# How a nanobody's loops meet an acyltransferase

The target is an acyltransferase from Micrococcales, one of a broad class of enzymes that move acyl groups between molecules. The nanobody covers a patch where neighboring strands give way to loops. The structures and the binding effects here all come from computation; nobody has measured them.

The target chain, which may be one domain of the protein: MEHRAPVFQNEGTIHFGDRAEFSGAEARSFIRAIGGAVIEVGNRSYMNSGVTLTAVERIVIGDDVKLGSFVAISDYGSHELFAGSGIVRAPVVIGNNVWIGRGSFVMPGVTIGDNSVIGAGSVVTKDIPANSVAFGSPARVTKTLPETSAPRR

The starting nanobody: QVQLVESGGGSVQAGGSLRLSCAASGSSIRLFAMAWFRQAPGKGREGVAVISDKTYYADAVKGRFTISQDNAKNTLYLQMNSLKPEDTAMYYCAAGARTGLVSLLFPPETYKYWGQGTQVTVSS

A model of the two together, with the target as the first chain:
Amino acid sequence: MEHRAPVFQNEGTIHFGDRAEFSGAEARSFIRAIGGAVIEVGNRSYMNSGVTLTAVERIVIGDDVKLGSFVAISDYGSHELFAGSGIVRAPVVIGNNVWIGRGSFVMPGVTIGDNSVIGAGSVVTKDIPANSVAFGSPARVTKTLPETSAPRR
Amino acid sequence: QVQLVESGGGSVQAGGSLRLSCAASGSSIRLFAMAWFRQAPGKGREGVAVISDKTYYADAVKGRFTISQDNAKNTLYLQMNSLKPEDTAMYYCAAGARTGLVSLLFPPETYKYWGQGTQVTVSS
């Protein structure tokens, strides 16, 4: 199996905590901090193949996060997504113990609370509360999880 | 989504001390810039102290106030010493995007989540 290392474009700060891991088995991930931007990924967090993190300001990802293959997170949009929204440029925060399903997209300015799960193929346009399951395009909360859930393995 | 609840406000004579607390839930405060703001009657909200990549203070409170946080308890604090009547205000806990750009840390527009506030009254 051919190993494909992530591509880094670092014009700012990219930091990974202890035991953060990547897979490139299906495709290379792209991690881009543009124009002095900051990307932080916490301890024991995992990024599967083909993940894209693009920051022009800041993306902060907590501990024990799992990003499925081809998840894309951006803190900047060059185009208005909804009538009246304007061009969106806003930092993204992903809490601890969050799982984001394969092929999901997280829009600028979103905060996903701790312990939440985003179903595969979702488009997250609004904040997701802690301890929630959300999916869809746009993602909607469909279920609440127990507050004391252990990190998912 | 982050919920913030302040406590510890009250009345004190000038020269006294108070310690404010802000309990957070929904996300870990270490992932955010955390700040205290205050609003005196008839005035706008003004930034008092911020923890982001570093700790910052408004000039009016330097040397008298200390911001700190306990990540294990998910709680932000403001130790307020040598209080003056001019410190009388409603104090708010706020959370927003972490940044190294100091010019973005004190405007209230940077902060997405706010508590309901706790009153501090300093009498002469």

Numbers simply count along each chain as shown, so the nanobody's do not follow an antibody scheme.

The patch mixes characters. Its strands offer the target's Val60, Val93 and Ile94, which are greasy, beside the charged Glu40 and Arg58. Its loops add the acidic Asp63, Asp114 and Asp127, the polar Asn96 and Thr111, and several glycines, which leave the backbone exposed. The nanobody reaches this surface mainly with CDR1 and CDR3, with CDR2 touching one edge. Each variant below changes the running best, which is at first the starting design, and a substitution is carried forward only if its variant becomes the new running best.

## The tip of CDR3 and the edge of CDR2

What does G100Y do near the tip of CDR3? The variant is inferior by the score, so the running best keeps its glycine. Gly100 only grazes the target's Arg58, while Tyr100 packs against the target's Gly36. The new contact evidently doesn't pay for itself in the prediction, perhaps because so large a side chain is hard to fit here.

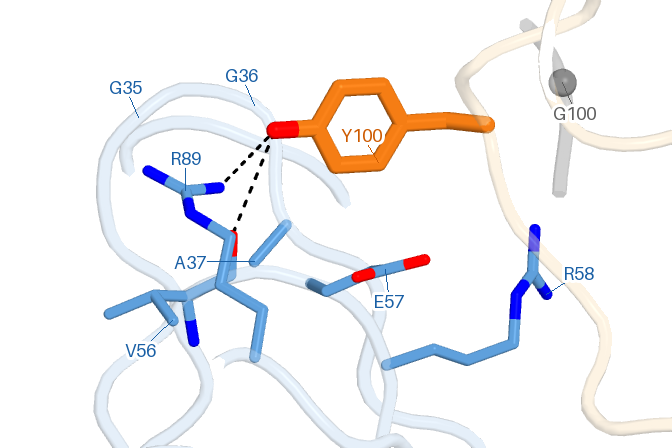
Close-up of G100Y near the target's Gly36 and Arg58, with the old side chain in gray, the new one in orange and the target's residues in blue. In every panel, a dashed line is a polar contact in that particular model; the discussion ignores those that don't recur across predictions.

What if the charge in CDR2 is reversed, with D53K? Computed binding goes down sharply, and Asp53 stays. That aspartate forms a salt bridge with the target's Arg58, although it also sits close to Glu40, a like charge. With Lys53 the model no longer settles on a trustworthy placement. A likely reason is that lysine would repel Arg58 where aspartate attracts it.

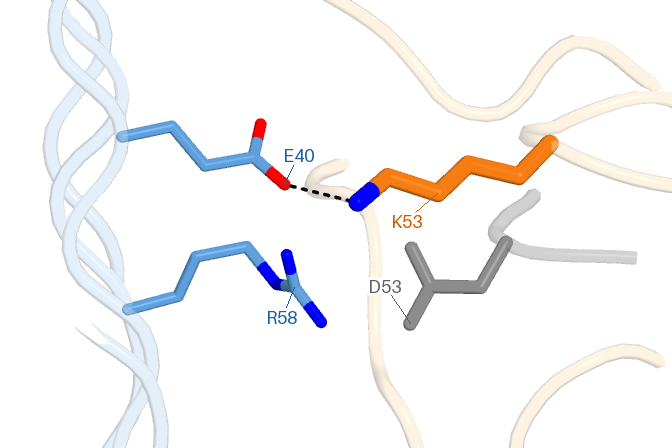
Close-up of D53K beside the target's Glu40 and Arg58.

## The start of CDR1

What happens with S28R, in CDR1? The variant is predicted to destabilize the complex severely, and the running best is unchanged. Ser28 is small and hydrogen-bonds to the target's Asn96. Once arginine replaces it, no dependable pose emerges. Arginine can also form hydrogen bonds, so its much greater size is the likelier problem.

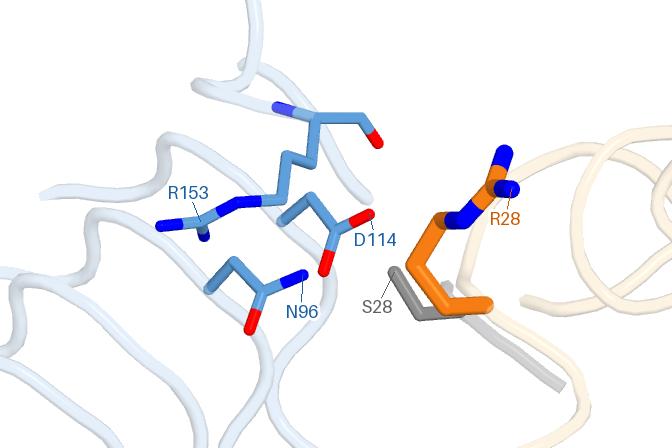
Close-up of S28R near the target's Asn96 and Asp114.

And G26D, two residues earlier? It is far inferior by the score, so Gly26 remains. The backbone of Gly26 hydrogen-bonds to the backbone of the target's Asp114, and with Asp26 the predicted arrangement is no longer reliable. Glycine has no side chain, so any replacement adds bulk right beside a backbone contact; that may be enough to disturb it.

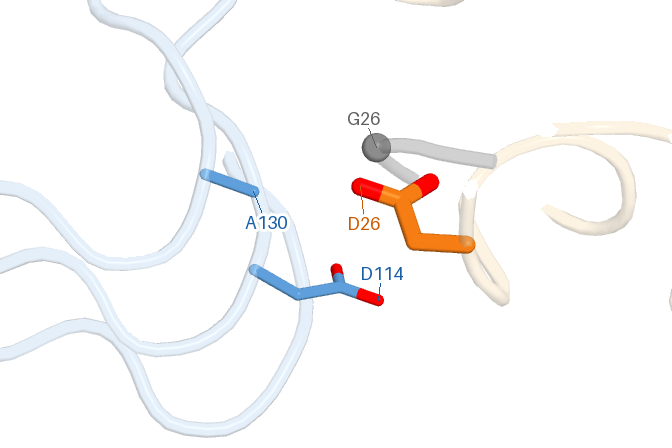
Close-up of G26D, laid onto the earlier design's pose, near the target's Asp114 and Ala130.

## The far end of CDR3

Can one positive side chain stand in for another, as in K112R? By computation it cannot: predicted binding drops by a large margin, and Lys112 is kept. The lysine forms a salt bridge with the target's Asp127, and its side chain hydrogen-bonds to the backbone of the target's Gly109. The arginine variant yields no pose worth trusting. Since the charge is unchanged, the bulkier, differently shaped end of arginine is the plausible culprit.

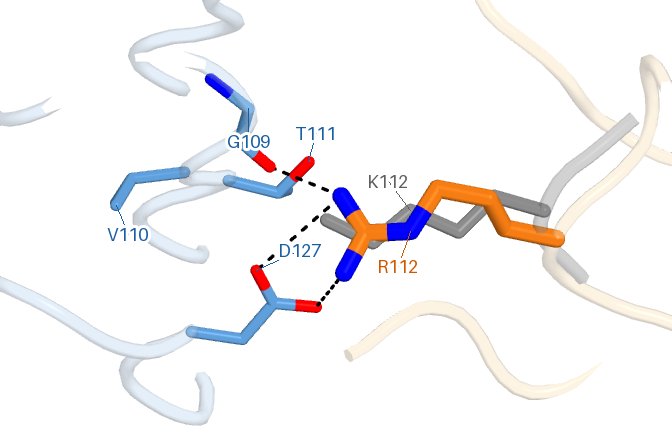
Close-up of K112R near the target's Gly109 and Asp127.

## CDR1, several positions at once

What do G26D+S28K+L31Y do together? The combination is predicted to destabilize the complex strongly, and none of the three is carried forward. In the running best, Gly26 pairs with the backbone of the target's Asp114, Ser28 hydrogen-bonds to Asn96, and Leu31 packs on Val60, Gly62, Val93 and Gly95. The variant has no well-defined placement to compare. G26D was already very damaging alone, so the shares of S28K and L31Y remain unknown.

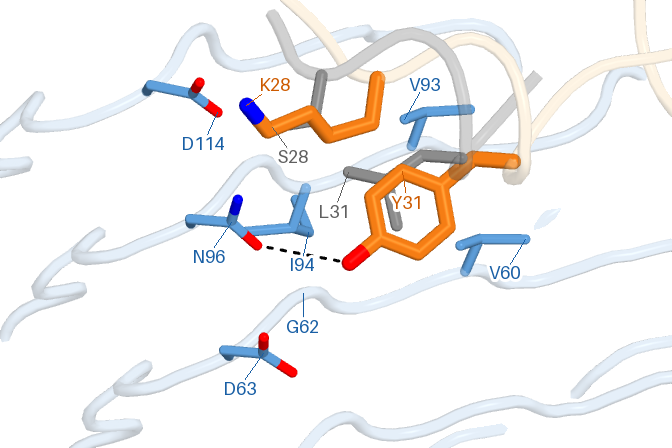
Close-up of L31Y and S28K near the target's Val60, Val93, Asn96 and Asp114.

How about G26L+S27N+S28E? This variant too is far inferior by the score, and the running best stands. It puts Gly26's backbone contact with Asp114 and Ser28's hydrogen bond to Asn96 at risk, while Ser27 only brushes the target's Gly95 and Asp114. Again the model commits to no clear pose. All three new side chains are larger than the old ones, which may crowd the loop, but the effects cannot be separated.

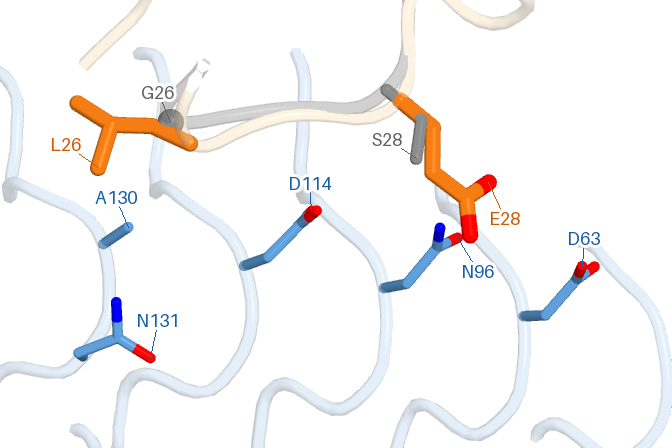
Close-up of G26L and S28E, laid onto the earlier design's pose, near the target's Asn96 and Asp114.

## The two ends of CDR3

What does R98L do at the start of CDR3? Computed binding falls steeply, and Arg98 stays. This arginine forms a salt bridge with the target's Glu40. It also lies along Arg58, a like charge, and its backbone hydrogen-bonds to that residue. Leu98 leaves the model without a convincing pose. Leucine cannot answer the charge of Glu40, which probably accounts for much of the loss.

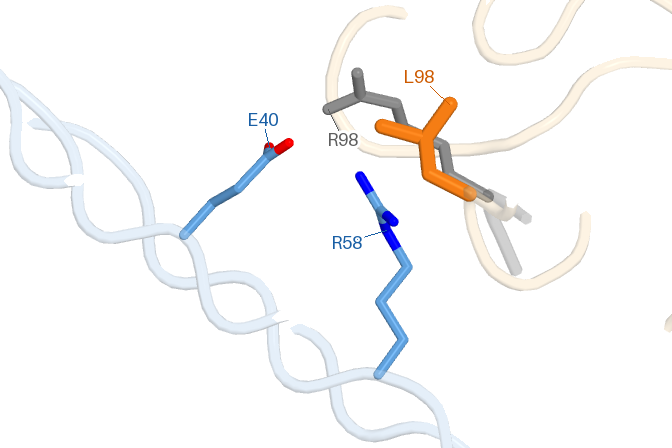
Close-up of R98L beside the target's Glu40 and Arg58.

At the other end of the loop, what does Y113F change? The variant is superior by the score and becomes the running best, so Phe113 is carried forward. Tyr113 hydrogen-bonds to the target's Asp127; Phe113 gives that up and packs on Thr111 instead. The ring may simply be better used against Thr111, while Lys112 still offers Asp127 a positive charge.

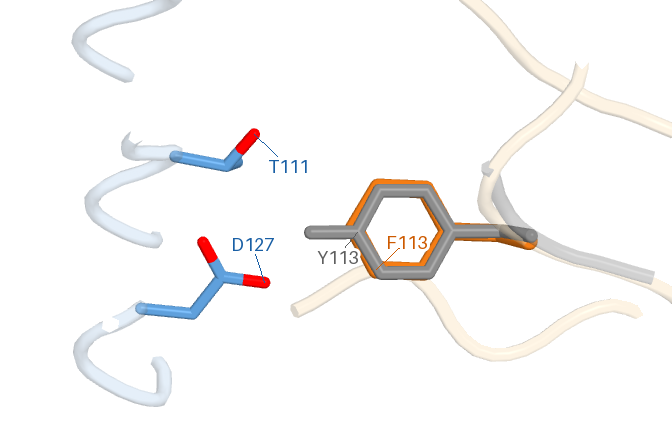
Close-up of Y113F near the target's Thr111 and Asp127.

## CDR1 again, with a neighbor from CDR3

With Phe113 in place, what do G26N+R30Q+F32L do? Predicted binding goes down heavily, and the running best holds. Besides Gly26's backbone contact with Asp114, the substitutions affect Arg30, which forms a salt bridge with the target's Asp63, and Phe32, which packs on Val93 and Thr111. The variant gives no firm pose. Glutamine lacks the charge to pair with Asp63, a plausible cost, though the three changes cannot be told apart.

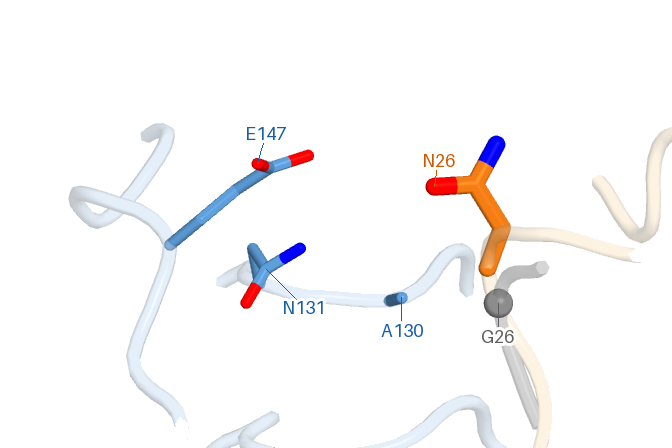
Close-up of G26N near the target's Ala130, Asn131 and Glu147.

What about G26V+S28M+R30Y? It is predicted to destabilize the complex badly, and nothing is carried forward. The old residues supply a backbone hydrogen bond to Asp114, a hydrogen bond to Asn96 and a salt bridge with Asp63. No credible placement replaces them. Valine, methionine and tyrosine all lack a charge, and the first two also lack polar side-chain groups, so they seem poorly matched to these polar partners; which one matters most is unresolved.

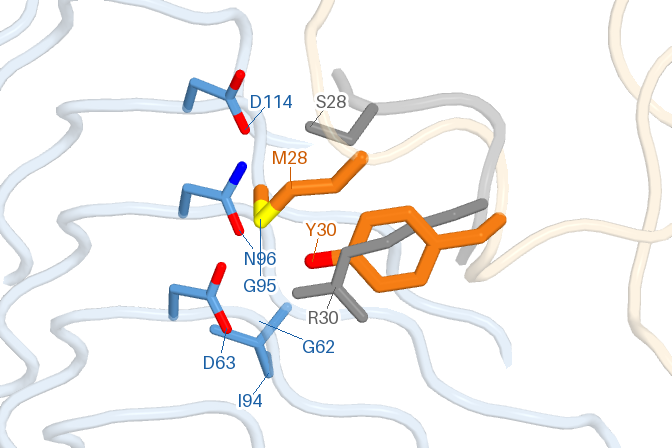
Close-up of R30Y and S28M, laid onto the earlier design's pose, near the target's Asp63, Asn96 and Asp114.

And G26D+F32I+T99D, which reaches into CDR3? The variant is far inferior by the score, leaving the running best as it was. Gly26 and Phe32 hold the contacts already described, whereas Thr99 merely skims the target's Arg58. The new pose is too uncertain to read. G26D alone did similar harm in the starting design, so this result says little about F32I or T99D.

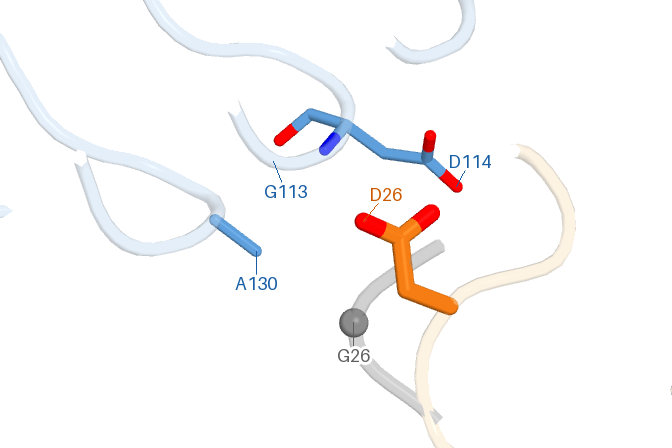
Close-up of G26D, laid onto the earlier design's pose, near the target's Gly113, Asp114 and Ala130.

## The middle of CDR3

What does the small change T99S do? Computed binding goes up, and Ser99 joins Phe113 in the running best. The contacts offer no explanation: both threonine and serine touch the target's Arg58 only lightly.

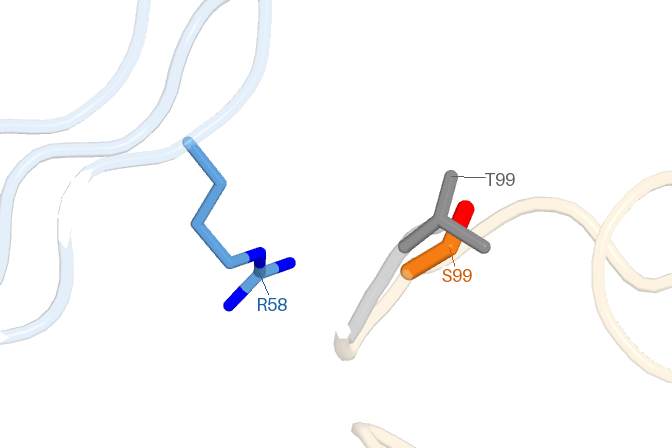
Close-up of T99S near the target's Arg58.

And G100S, next door? It leaves the score about where it was, so the running best keeps Gly100. Glycine and serine alike make only marginal contact with Arg58. Serine is small enough that little would be expected to change, in contrast to the bulky tyrosine tried here earlier.

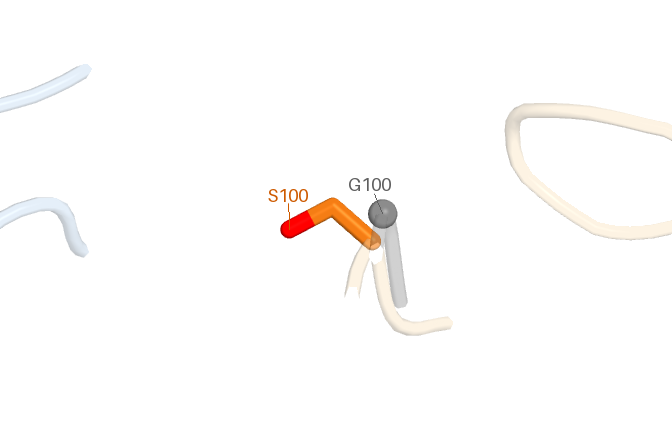
Close-up of G100S, with no target residue near enough to be drawn.

## The greasy contact in CDR1

What does L31Y do on its own? It is predicted to destabilize the complex greatly, and Leu31 stays. Yet Tyr31 looks busy: it keeps its packing on the target's Val60, Gly62 and Val93, and hydrogen-bonds to Asn96 and to the backbone of Asp63. What it loses nearby is packing on Gly95. Elsewhere, Arg98 loses its salt bridge with Glu40, and Asp53 no longer sits close to that glutamate. The lost salt bridge may explain part of the drop, but the contacts do not clearly account for its size.

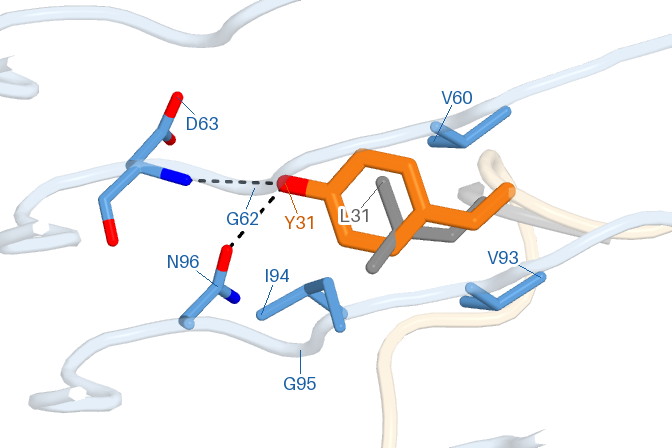
Close-up of L31Y near the target's Val60, Asp63, Val93 and Asn96.

## CDR1 and CDR3 together

What do S27H+G100S+L101D do as a set? The variant is superior by the score, and all three substitutions enter the running best. His27 still touches only the edge of the target's Thr111, Gly113 and Asp114, Ser100 just grazes Arg58, and Asp101 has no steady contact with the target. The visible gain is at Ser28, which now hydrogen-bonds to Asp114 through both its backbone and its side chain, while Leu31 loses its packing on Val93. The added hydrogen bonds may help, but no single substitution can claim the result.

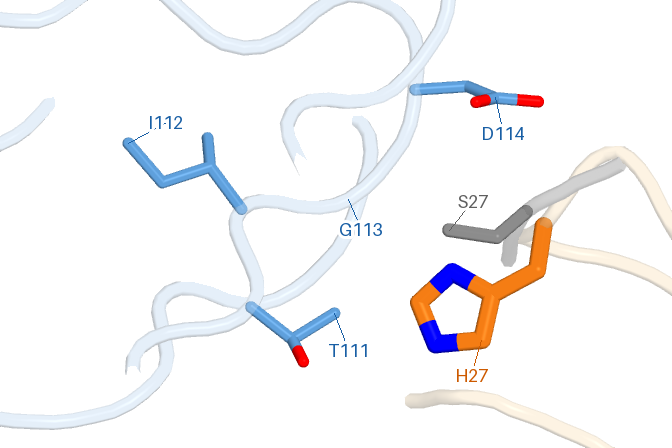
Close-up of S27H near the target's Thr111, Ile112, Gly113 and Asp114.

What follows from S28H+A97Y+R98E? Predicted binding goes down by a wide margin, and the running best is retained. The old Ser28 hydrogen-bonds to Asn96 and Asp114, Ala97 packs on the target's Pro91, and Arg98 pairs with Glu40. The variant's pose cannot be relied on. Glu98 would set a negative charge against Glu40, a likely source of trouble, though the other two substitutions may contribute.

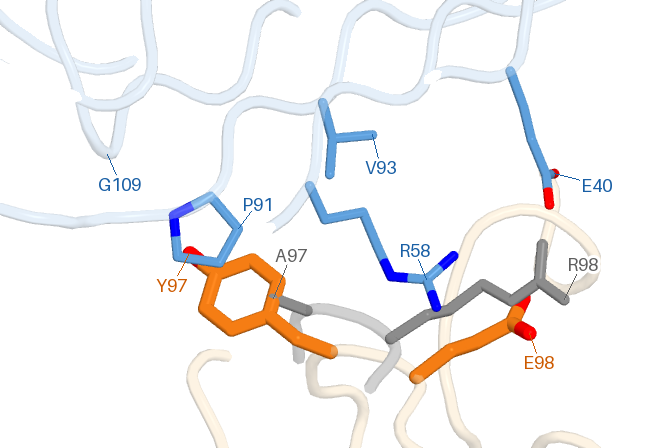
Close-up of R98E and A97Y near the target's Glu40, Arg58 and Pro91.

## The whole interface

The overall best is therefore the starting design with S27H+T99S+G100S+L101D+Y113F. It is far superior to the start by the score, and its predicted interface is a confident one.

The final nanobody: QVQLVESGGGSVQAGGSLRLSCAASGHSIRLFAMAWFRQAPGKGREGVAVISDKTYYADAVKGRFTISQDNAKNTLYLQMNSLKPEDTAMYYCAAGARSSDVSLLFPPETYKFWGQGTQVTVSS

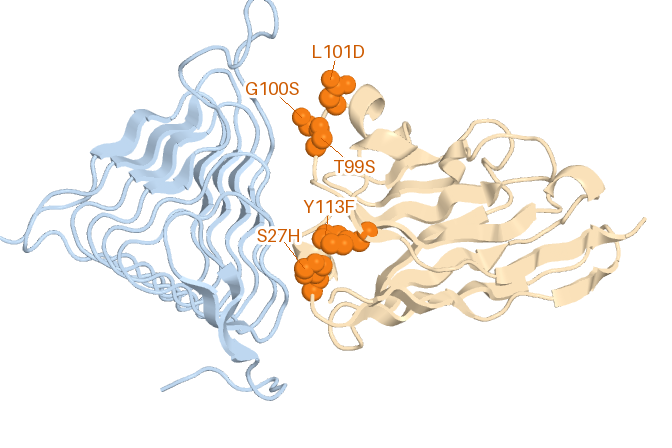
The whole final complex, with the target in pale blue, the nanobody in pale orange and the side chains that differ from the start as orange spheres.

## What this target wants from a binder

The predictions favor a binder that matches charge with charge around the rim of the patch. Position 98 wants a positive side chain for the target's Glu40, since neither leucine nor, within a combination, glutamate serves. Position 53 wants a negative one for Arg58. Position 112 wants lysine in particular for Asp127 and Gly109, as even arginine fails. Arg30 appears to suit Asp63, but it was replaced only alongside Gly26, so its own weight is unproven.

In CDR1, position 26 is best left as glycine beside Asp114, and position 28 as a small, polar serine facing Asn96 and Asp114. Aspartate at 26 and arginine at 28 are each very costly alone; the other replacements there failed only in combinations. Position 31 favors leucine against the greasy strands and the glycines, even though tyrosine finds more hydrogen bonds. Phe32 and Ala97 make sensible packing contacts with Val93, Thr111 and Pro91, but neither was tested alone.

In CDR3, position 113 favors a plain aromatic ring over Thr111. Positions 99 and 100 tolerate small residues, and a bulky tyrosine at 100 is best avoided. Histidine at 27 and aspartate at 101 come recommended only as part of a set. Above all, the predictions advise against enlarging the small residues at the start of CDR1 or removing the charges that face Glu40 and Arg58, and they warn that an extra contact is no guarantee of a better score.